The target is an ESAT-6-like protein from Clostridium.

Target sequence: MSRVEVDVEEFKRAAQTFITAADNCKAMEYKIKQVTEGLLNTWEGDTKKAFRNEYNDLTKGMYNYDEMLRIIADDINRIGESFKEVDNELKKSILK

Starting binder sequence: DSEEKIEEIKEKFEEYVEKFKEELKKKSTEDERLEVFKETLKEIFEVASEVDDDNKDVVAALAIDSIKTLTDELLGKNINDTFNA

The predicted pose of the binder on its target:
Amino acid sequence: MSRVEVDVEEFKRAAQTFITAADNCKAMEYKIKQVTEGLLNTWEGDTKKAFRNEYNDLTKGMYNYDEMLRIIADDINRIGESFKEVDNELKKSILK
Amino acid sequence: DSEEKIEEIKEKFEEYVEKFKEELKKKSTEDERLEVFKETLKEIFEVASEVDDDNKDVVAALAIDSIKTLTDELLGKNINDTFNA
Repeated sequence: MSRVEVDVEEFKRAAQTFITAADNCKAMEYKIKQVTEGLLNTWEGDTKKAFRNEYNDLTKGMYNYDEMLRIIADDINRIGESFKEVDNELKKSILK
Repeated sequence: DSEEKIEEIKEKFEEYVEKFKEELKKKSTEDERLEVFKETLKEIFEVASEVDDDNKDVVAALAIDSIKTLTDELLGKNINDTFNA
């Protein structure tokens, strides 16, 4: 269990990892969509039309992992700034 | 009967999903994982393509549930890799 350290750069680095994950998620969602669409184009049968309707609904924003990861990144940055502010106030109190 | 056929299809899709999860653990690159996804999707589509008109909407919904699970597993694995890199 390490002590709290006032190092905004570590919080920024952690937040950037979430942003990188969000970008990678969006890129992979696009690849998943392309593979699925490619297979649908070769599909024969009456179920294809029903499936495509359901799949279009699925892709219209049900997968927003990138937005969720970006919100977490923002929260991490805000937490880092909050710890820095508390630490600064504690330093002011002690030095007096 | 339609209910028995639908239950057989549901069990097949569940089996394909579990097989996908196990194969995904063995893969270390995005391209390999995407290939497992593609192969699993082919299996699901092959089963779904044999369904008559009476069952098409139910089987389409089952396939979508399975694909949602495959997608969630694949994206989760890639997210975890970002944090381990």

All structures and binding effects described here were predicted by computation, and none was measured.

## Round 1: positions 56 and 74

The binder's K to Y at position 56 and L to Y at position 74, both in helix 3, made predicted binding weaker. The tyrosines met the same target residues as their predecessors, D46 and T47 from position 56, and M28 and I32 from position 74. The larger rings thus found no new partners, while binder F37 and T82 lost touch with target V35 and T20. The starting design remained the parent sequence.

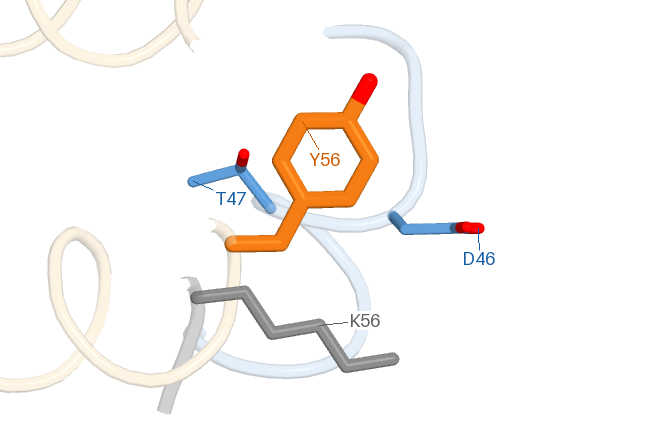
K to Y at position 56 beside target D46 and T47, with the old side chain gray, the new one orange and target residues blue. Here and below, any dashes link polar atoms that lie close in one sampled model; the text goes by what most predictions agree on, which may be fewer bonds.

## Round 2: positions 52 and 67

With D to E at position 52 and I to W at position 67, predicted affinity was higher. Binder I67 had reached only target F51. The tryptophan spread across I32, T36, F51, Y55, L58 and T59 and hydrogen-bonded to T36, as suits a broad ring with an NH donor. Loop position 52 had no steady contact either way, and binder K56 gained a salt bridge to target D46. Tryptophan was the likelier cause, though it was not tested alone. Both mutations were kept.

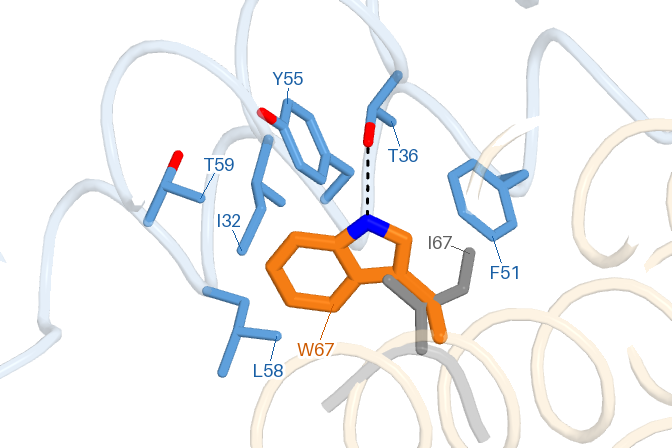
I to W at position 67 among target I32, T36, F51, Y55, L58 and T59.

## Round 3: positions 64 and 75

I to L at position 64, together with L to S at position 75, gave a poorer predicted binder. L64 preserved the contacts with target F51, E54, Y55 and L58. Binder L75, however, had lain against target M28, E29, I32 and Y65, whereas serine only grazed C25, M28 and I32. A small polar group probably left this largely nonpolar patch underfilled. The pair was dropped.

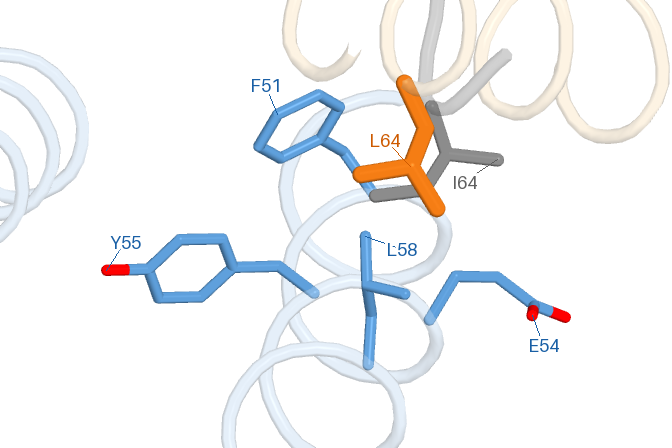
I to L at position 64 with target F51, E54, Y55 and L58.

## Round 4: positions 34 and 41

In helix 2, L to K at position 34 and L to M at position 41 were predicted to weaken binding greatly. Binder L34 had rested on target K31, I32 and V35, and L41 on T36 and L39. The variant could not be placed reliably, so its contacts were unknown. Losing leucine's fit at 34 and bringing a positive charge near target K31 were plausible causes, but methionine could have contributed. Neither was retained.

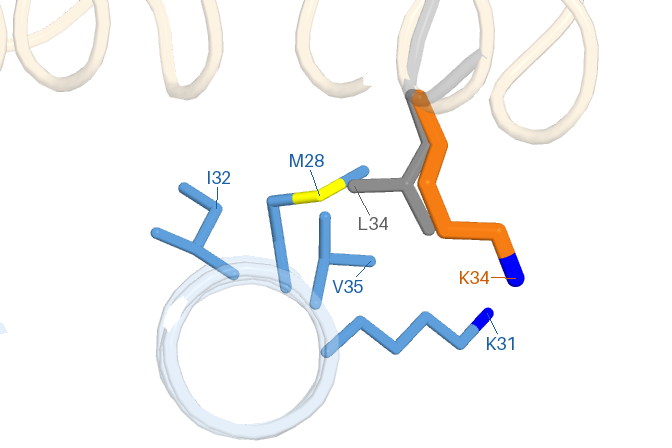
L to K at position 34, overlaid on the parent's pose near target M28, K31, I32 and V35.

## Round 5: positions 46 and 59

Predicted binding was essentially unchanged by E to I at position 46 and V to N at position 59. Both side chains tried at 46 leaned on target W43, and both at 59 only brushed T47. Reversing the polarity of these lightly engaged positions seemed to matter little, and the parent sequence stood.

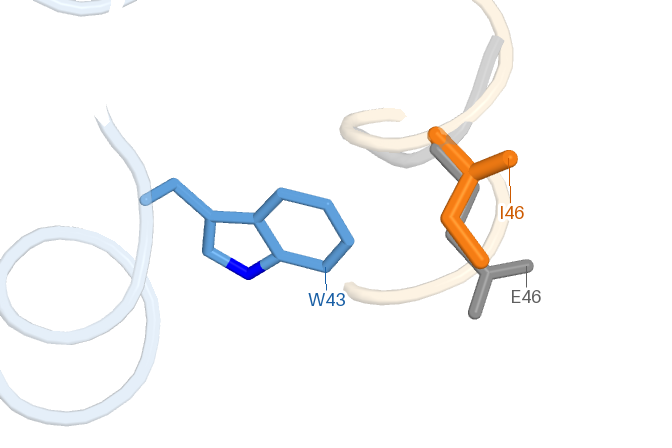
E to I at position 46 next to target W43.

## Round 6: positions 76 and 83

G to I at position 76 and F to L at position 83 made a better predicted binder. Isoleucine reached target Y65, where glycine had made no steady contact, and may also have steadied helix 3. L83 kept target T17 and F18 but gave up A21. Elsewhere, binder D31 formed a salt bridge with target K31, and binder K68 and I79 picked up target M62 and Y65. The credit could not be divided, and both mutations went forward.

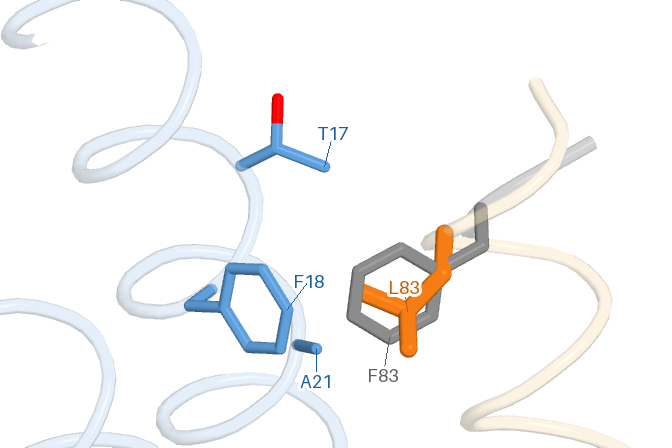
F to L at position 83 with target T17, F18 and A21.

## Round 7: positions 74 and 78

After L to I at position 74 and N to S at position 78, predicted affinity was about the same. I74 added target I32 to the existing M28 contact, while position 78 stayed at the fringe. The salt bridge to target K31 passed from binder D31 to E30, suggesting an exchange with little net gain. The parent sequence was retained.

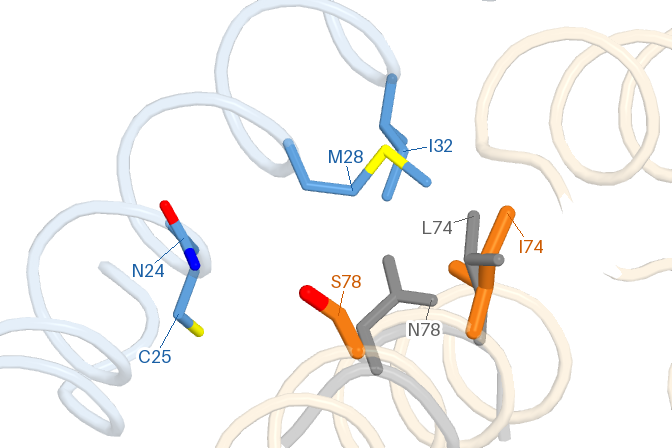
L to I at position 74 and N to S at position 78 near target N24, C25, M28 and I32.

## Round 8: positions 38 and 60

K to I at position 38 and A to F at position 60 left predicted binding much as it was. Position 38 stayed on target V35. Binder A60 had touched target A50 and F51, and the phenylalanine reached W43, T47 and F51. Binder L34 meanwhile lost target I32 and V35, perhaps offsetting the extra packing. Neither mutation was adopted.

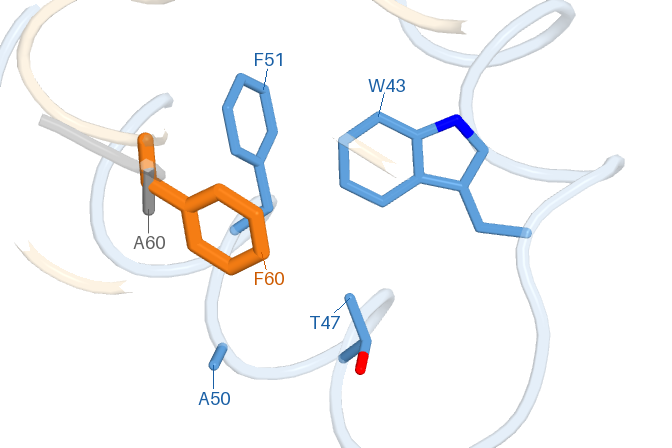
A to F at position 60 with target W43, T47, A50 and F51.

## Round 9: positions 49 and 56

S to K at position 49 and K to P at position 56 were predicted to strengthen binding. Their target partners did not change: W43 for position 49, and D46 and T47 for position 56. Nearby, binder E52 gained a hydrogen bond to target T47, V59 settled against T47, and D53 was no longer close to the like-charged target D46. Proline, near the start of helix 3, may have helped shape the preceding loop, although its effect was not separated from lysine's. This became the parent sequence.

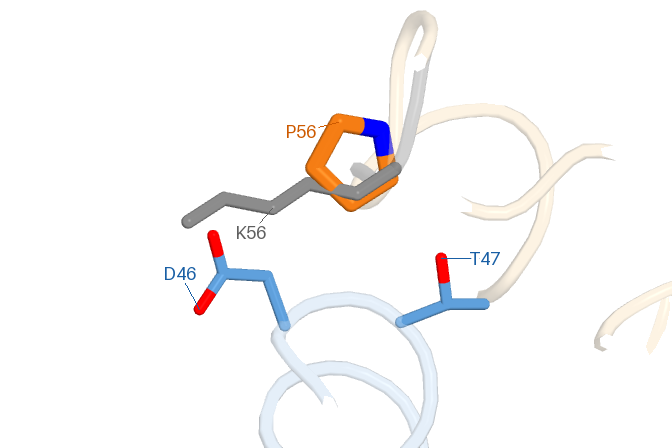
K to P at position 56 beside target D46 and T47.

## Round 10: positions 58 and 66

V to A at position 58 and S to A at position 66 made no real difference to predicted affinity. Neither position held a steady target contact before or after. Binder E52 lost a hydrogen bond to target T47 at no evident cost. The alanines were not kept.

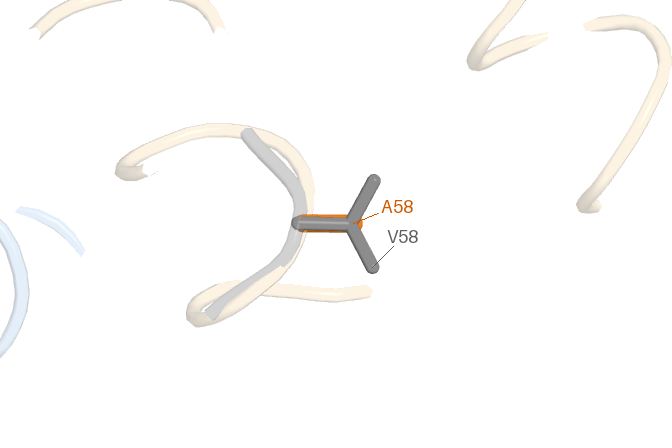
V to A at position 58, with no target residue near enough to draw.

## Round 11: positions 34 and 52

Predicted binding was far weaker with L to A at position 34 and E to I at position 52. Binder L34 had covered target M28, K31, I32 and V35, while E52 had hydrogen-bonded to T47 and the backbone of D46 and T47. No dependable binding mode emerged. Alanine lacks leucine's reach and isoleucine cannot form side-chain hydrogen bonds, so either might have been responsible. Both were discarded.

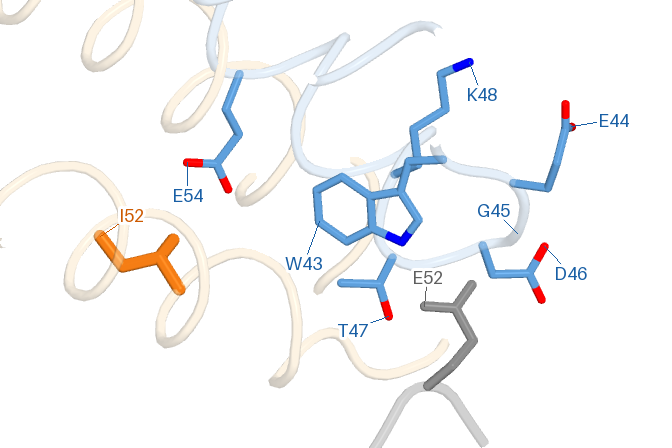
E to I at position 52, overlaid on the parent's pose near target W43 through K48 and E54.

## Round 12: positions 38 and 81

K to E at position 38 and D to F at position 81 yielded a comparable predicted binder. Glutamate lay on target V35 as lysine had, suggesting that the contact relied on the side chain's carbon stem more than its charge. Position 81 found no steady partner with either residue. The parent sequence carried on.

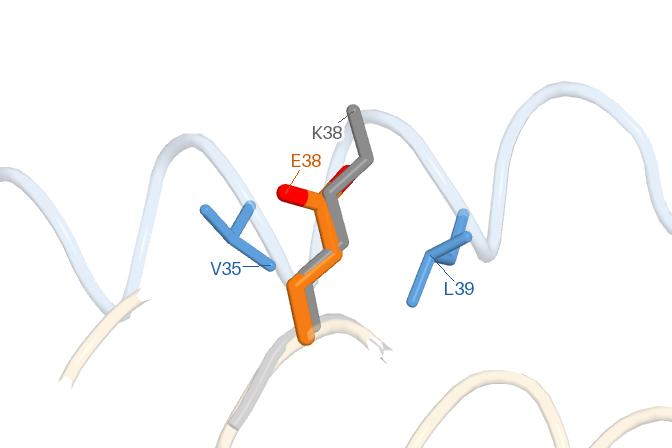
K to E at position 38 near target V35 and L39.

## Round 13: positions 31 and 57

Predicted affinity held level with D to E at position 31 and D to Y at position 57. The longer acid preserved the salt bridge to target K31. Tyrosine turned a glancing contact with target A50 into packing, but alanine offers a ring little surface. The mutations were set aside.

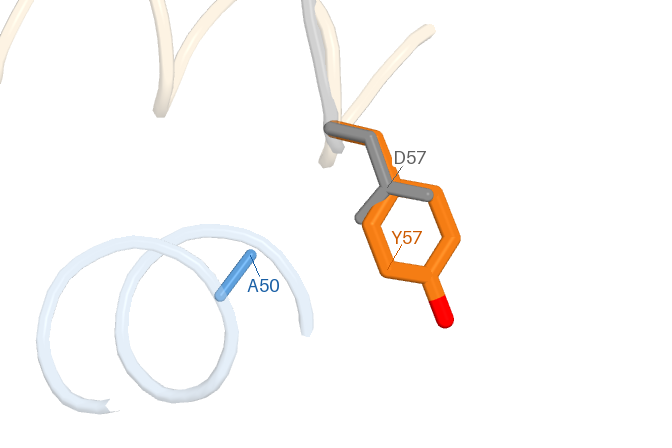
D to Y at position 57 beside target A50.

## Round 14: positions 6 and 78

I to L at position 6 and N to V at position 78 had no clear effect on predicted binding. Position 6, in helix 1, made no steady target contact. Valine sat against target N24 and M28, where asparagine had only skimmed M28, but binder D31 lost its salt bridge and L34 slipped off M28. These changes may have cancelled, and the parent sequence stayed.

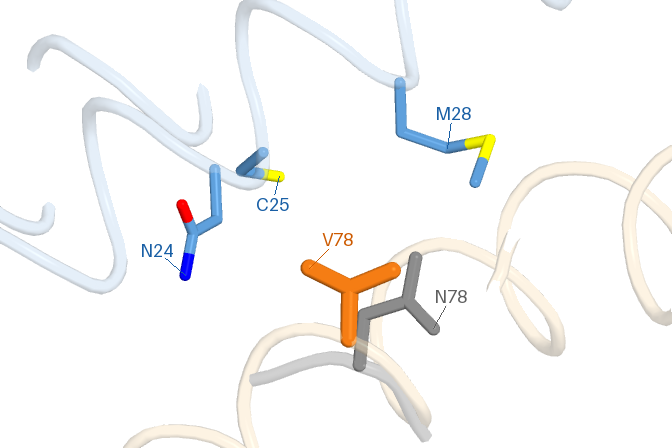
N to V at position 78 with target N24, C25 and M28.

## Round 15: positions 67 and 72

W to T at position 67 with D to F at position 72 produced a much poorer predicted binder. Binder W67 had spanned target I32, T36, F51, Y55, L58, T59 and Y63, and D72 had hydrogen-bonded to Y65. The variant's placement was too uncertain to read. Threonine could hardly fill the tryptophan's space, a likely explanation, though phenylalanine also removed a hydrogen-bonding group. Neither was carried forward.

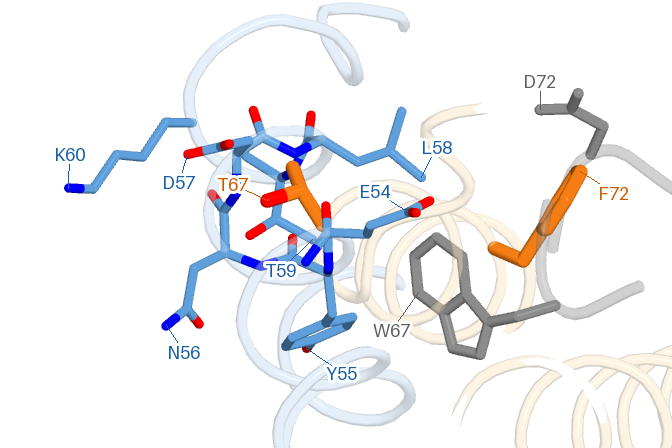
W to T at position 67 and D to F at position 72, overlaid on the parent's pose near target E54 through K60.

## Round 16: positions 64 and 72

With I to A at position 64 and D to N at position 72, predicted binding was about as strong as before. Alanine kept target F51 and E54 but lost Y55 and L58, and the contacts did not explain why this was tolerated. Asparagine maintained the hydrogen bond to target Y65, so a charge seemed unnecessary there. The parent sequence was unchanged.

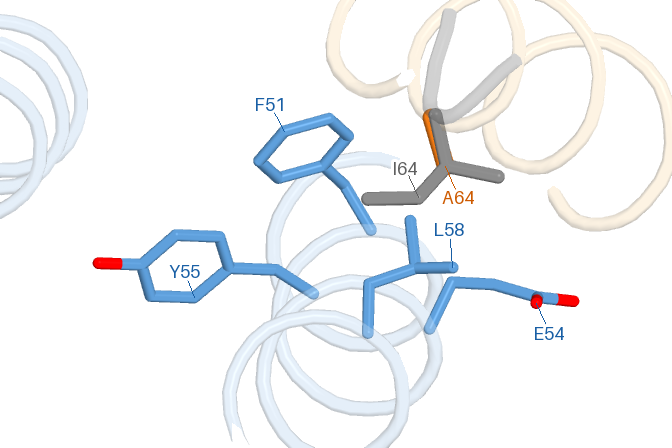
I to A at position 64 with target F51, E54, Y55 and L58.

## Round 17: positions 38 and 63

K to E at position 38, now paired with A to L at position 63, left predicted affinity similar. E38 again stayed on target V35, and leucine added W43 to alanine's contact with F51. Binder D53 gained a hydrogen bond to the backbone of target D46, while E52 lost one to T47, perhaps balancing out. The pair was not taken up.

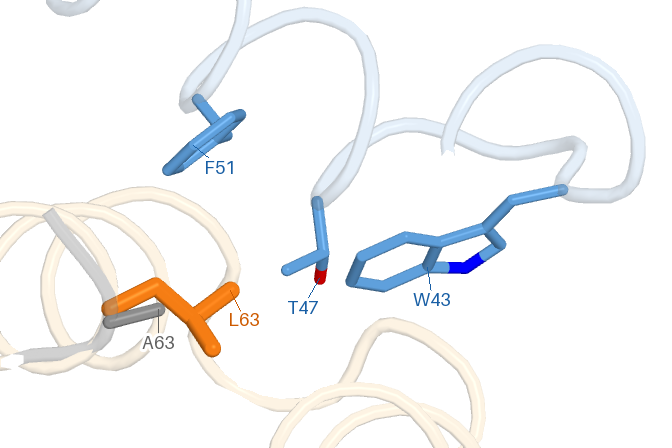
A to L at position 63 with target W43, T47 and F51.

## The best design

The best design came from round 9 and combined the mutations of rounds 2, 6 and 9. Its predicted binding was far stronger than the starting design's, with a confidently modelled interface.

Final binder sequence: DSEEKIEEIKEKFEEYVEKFKEELKKKSTEDERLEVFKETLKEIFEVAKEVEDDNPDVVAALAIDSWKTLTDELLIKNINDTLNA

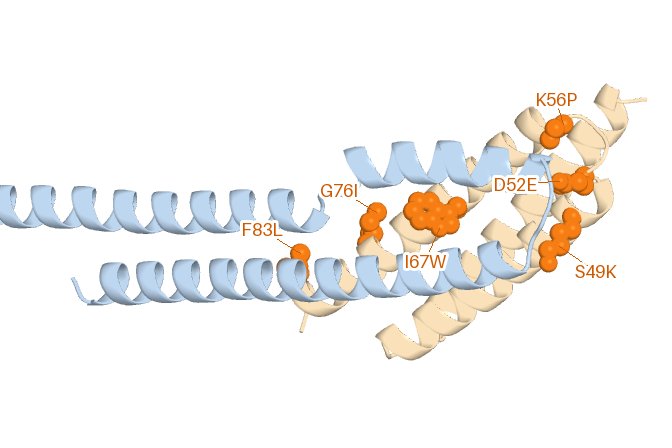
The final complex, with the target pale blue, the binder pale orange and side chains that differ from the start as orange spheres.

## What the target wants

The predictions favored a nonpolar face across binder helices 2 and 3. At its center was a large aromatic at 67, with tryptophan reaching target I32, F51, Y55 and L58 and hydrogen-bonding to T36. Leucines at 34 and 75 covered target M28 and I32. Binder F37, L41 and F45 continued the face along target V35, L39 and W43, and I79 and L83 extended it to C25 and F18, although F37, F45 and I79 were never varied.

Around this core, the favored design had glutamate at 52 and proline at 56 against target D46 and T47, lysine at 49 on W43, and isoleucine at 76, whose contact with Y65 came and went. An acid at 31 paired with target K31, and either aspartate or asparagine at 72 bonded to Y65.

The predictions argued against small or charged residues at 34, small polar ones at 67 or 75, nonpolar ones at 52 or 72, and tyrosines at 56 and 74, with the caveat that mutations always came in pairs. Positions 38, 64 and 78 were tolerant, and extra bulk at 57, 60 or 63 added contacts without raising predicted affinity.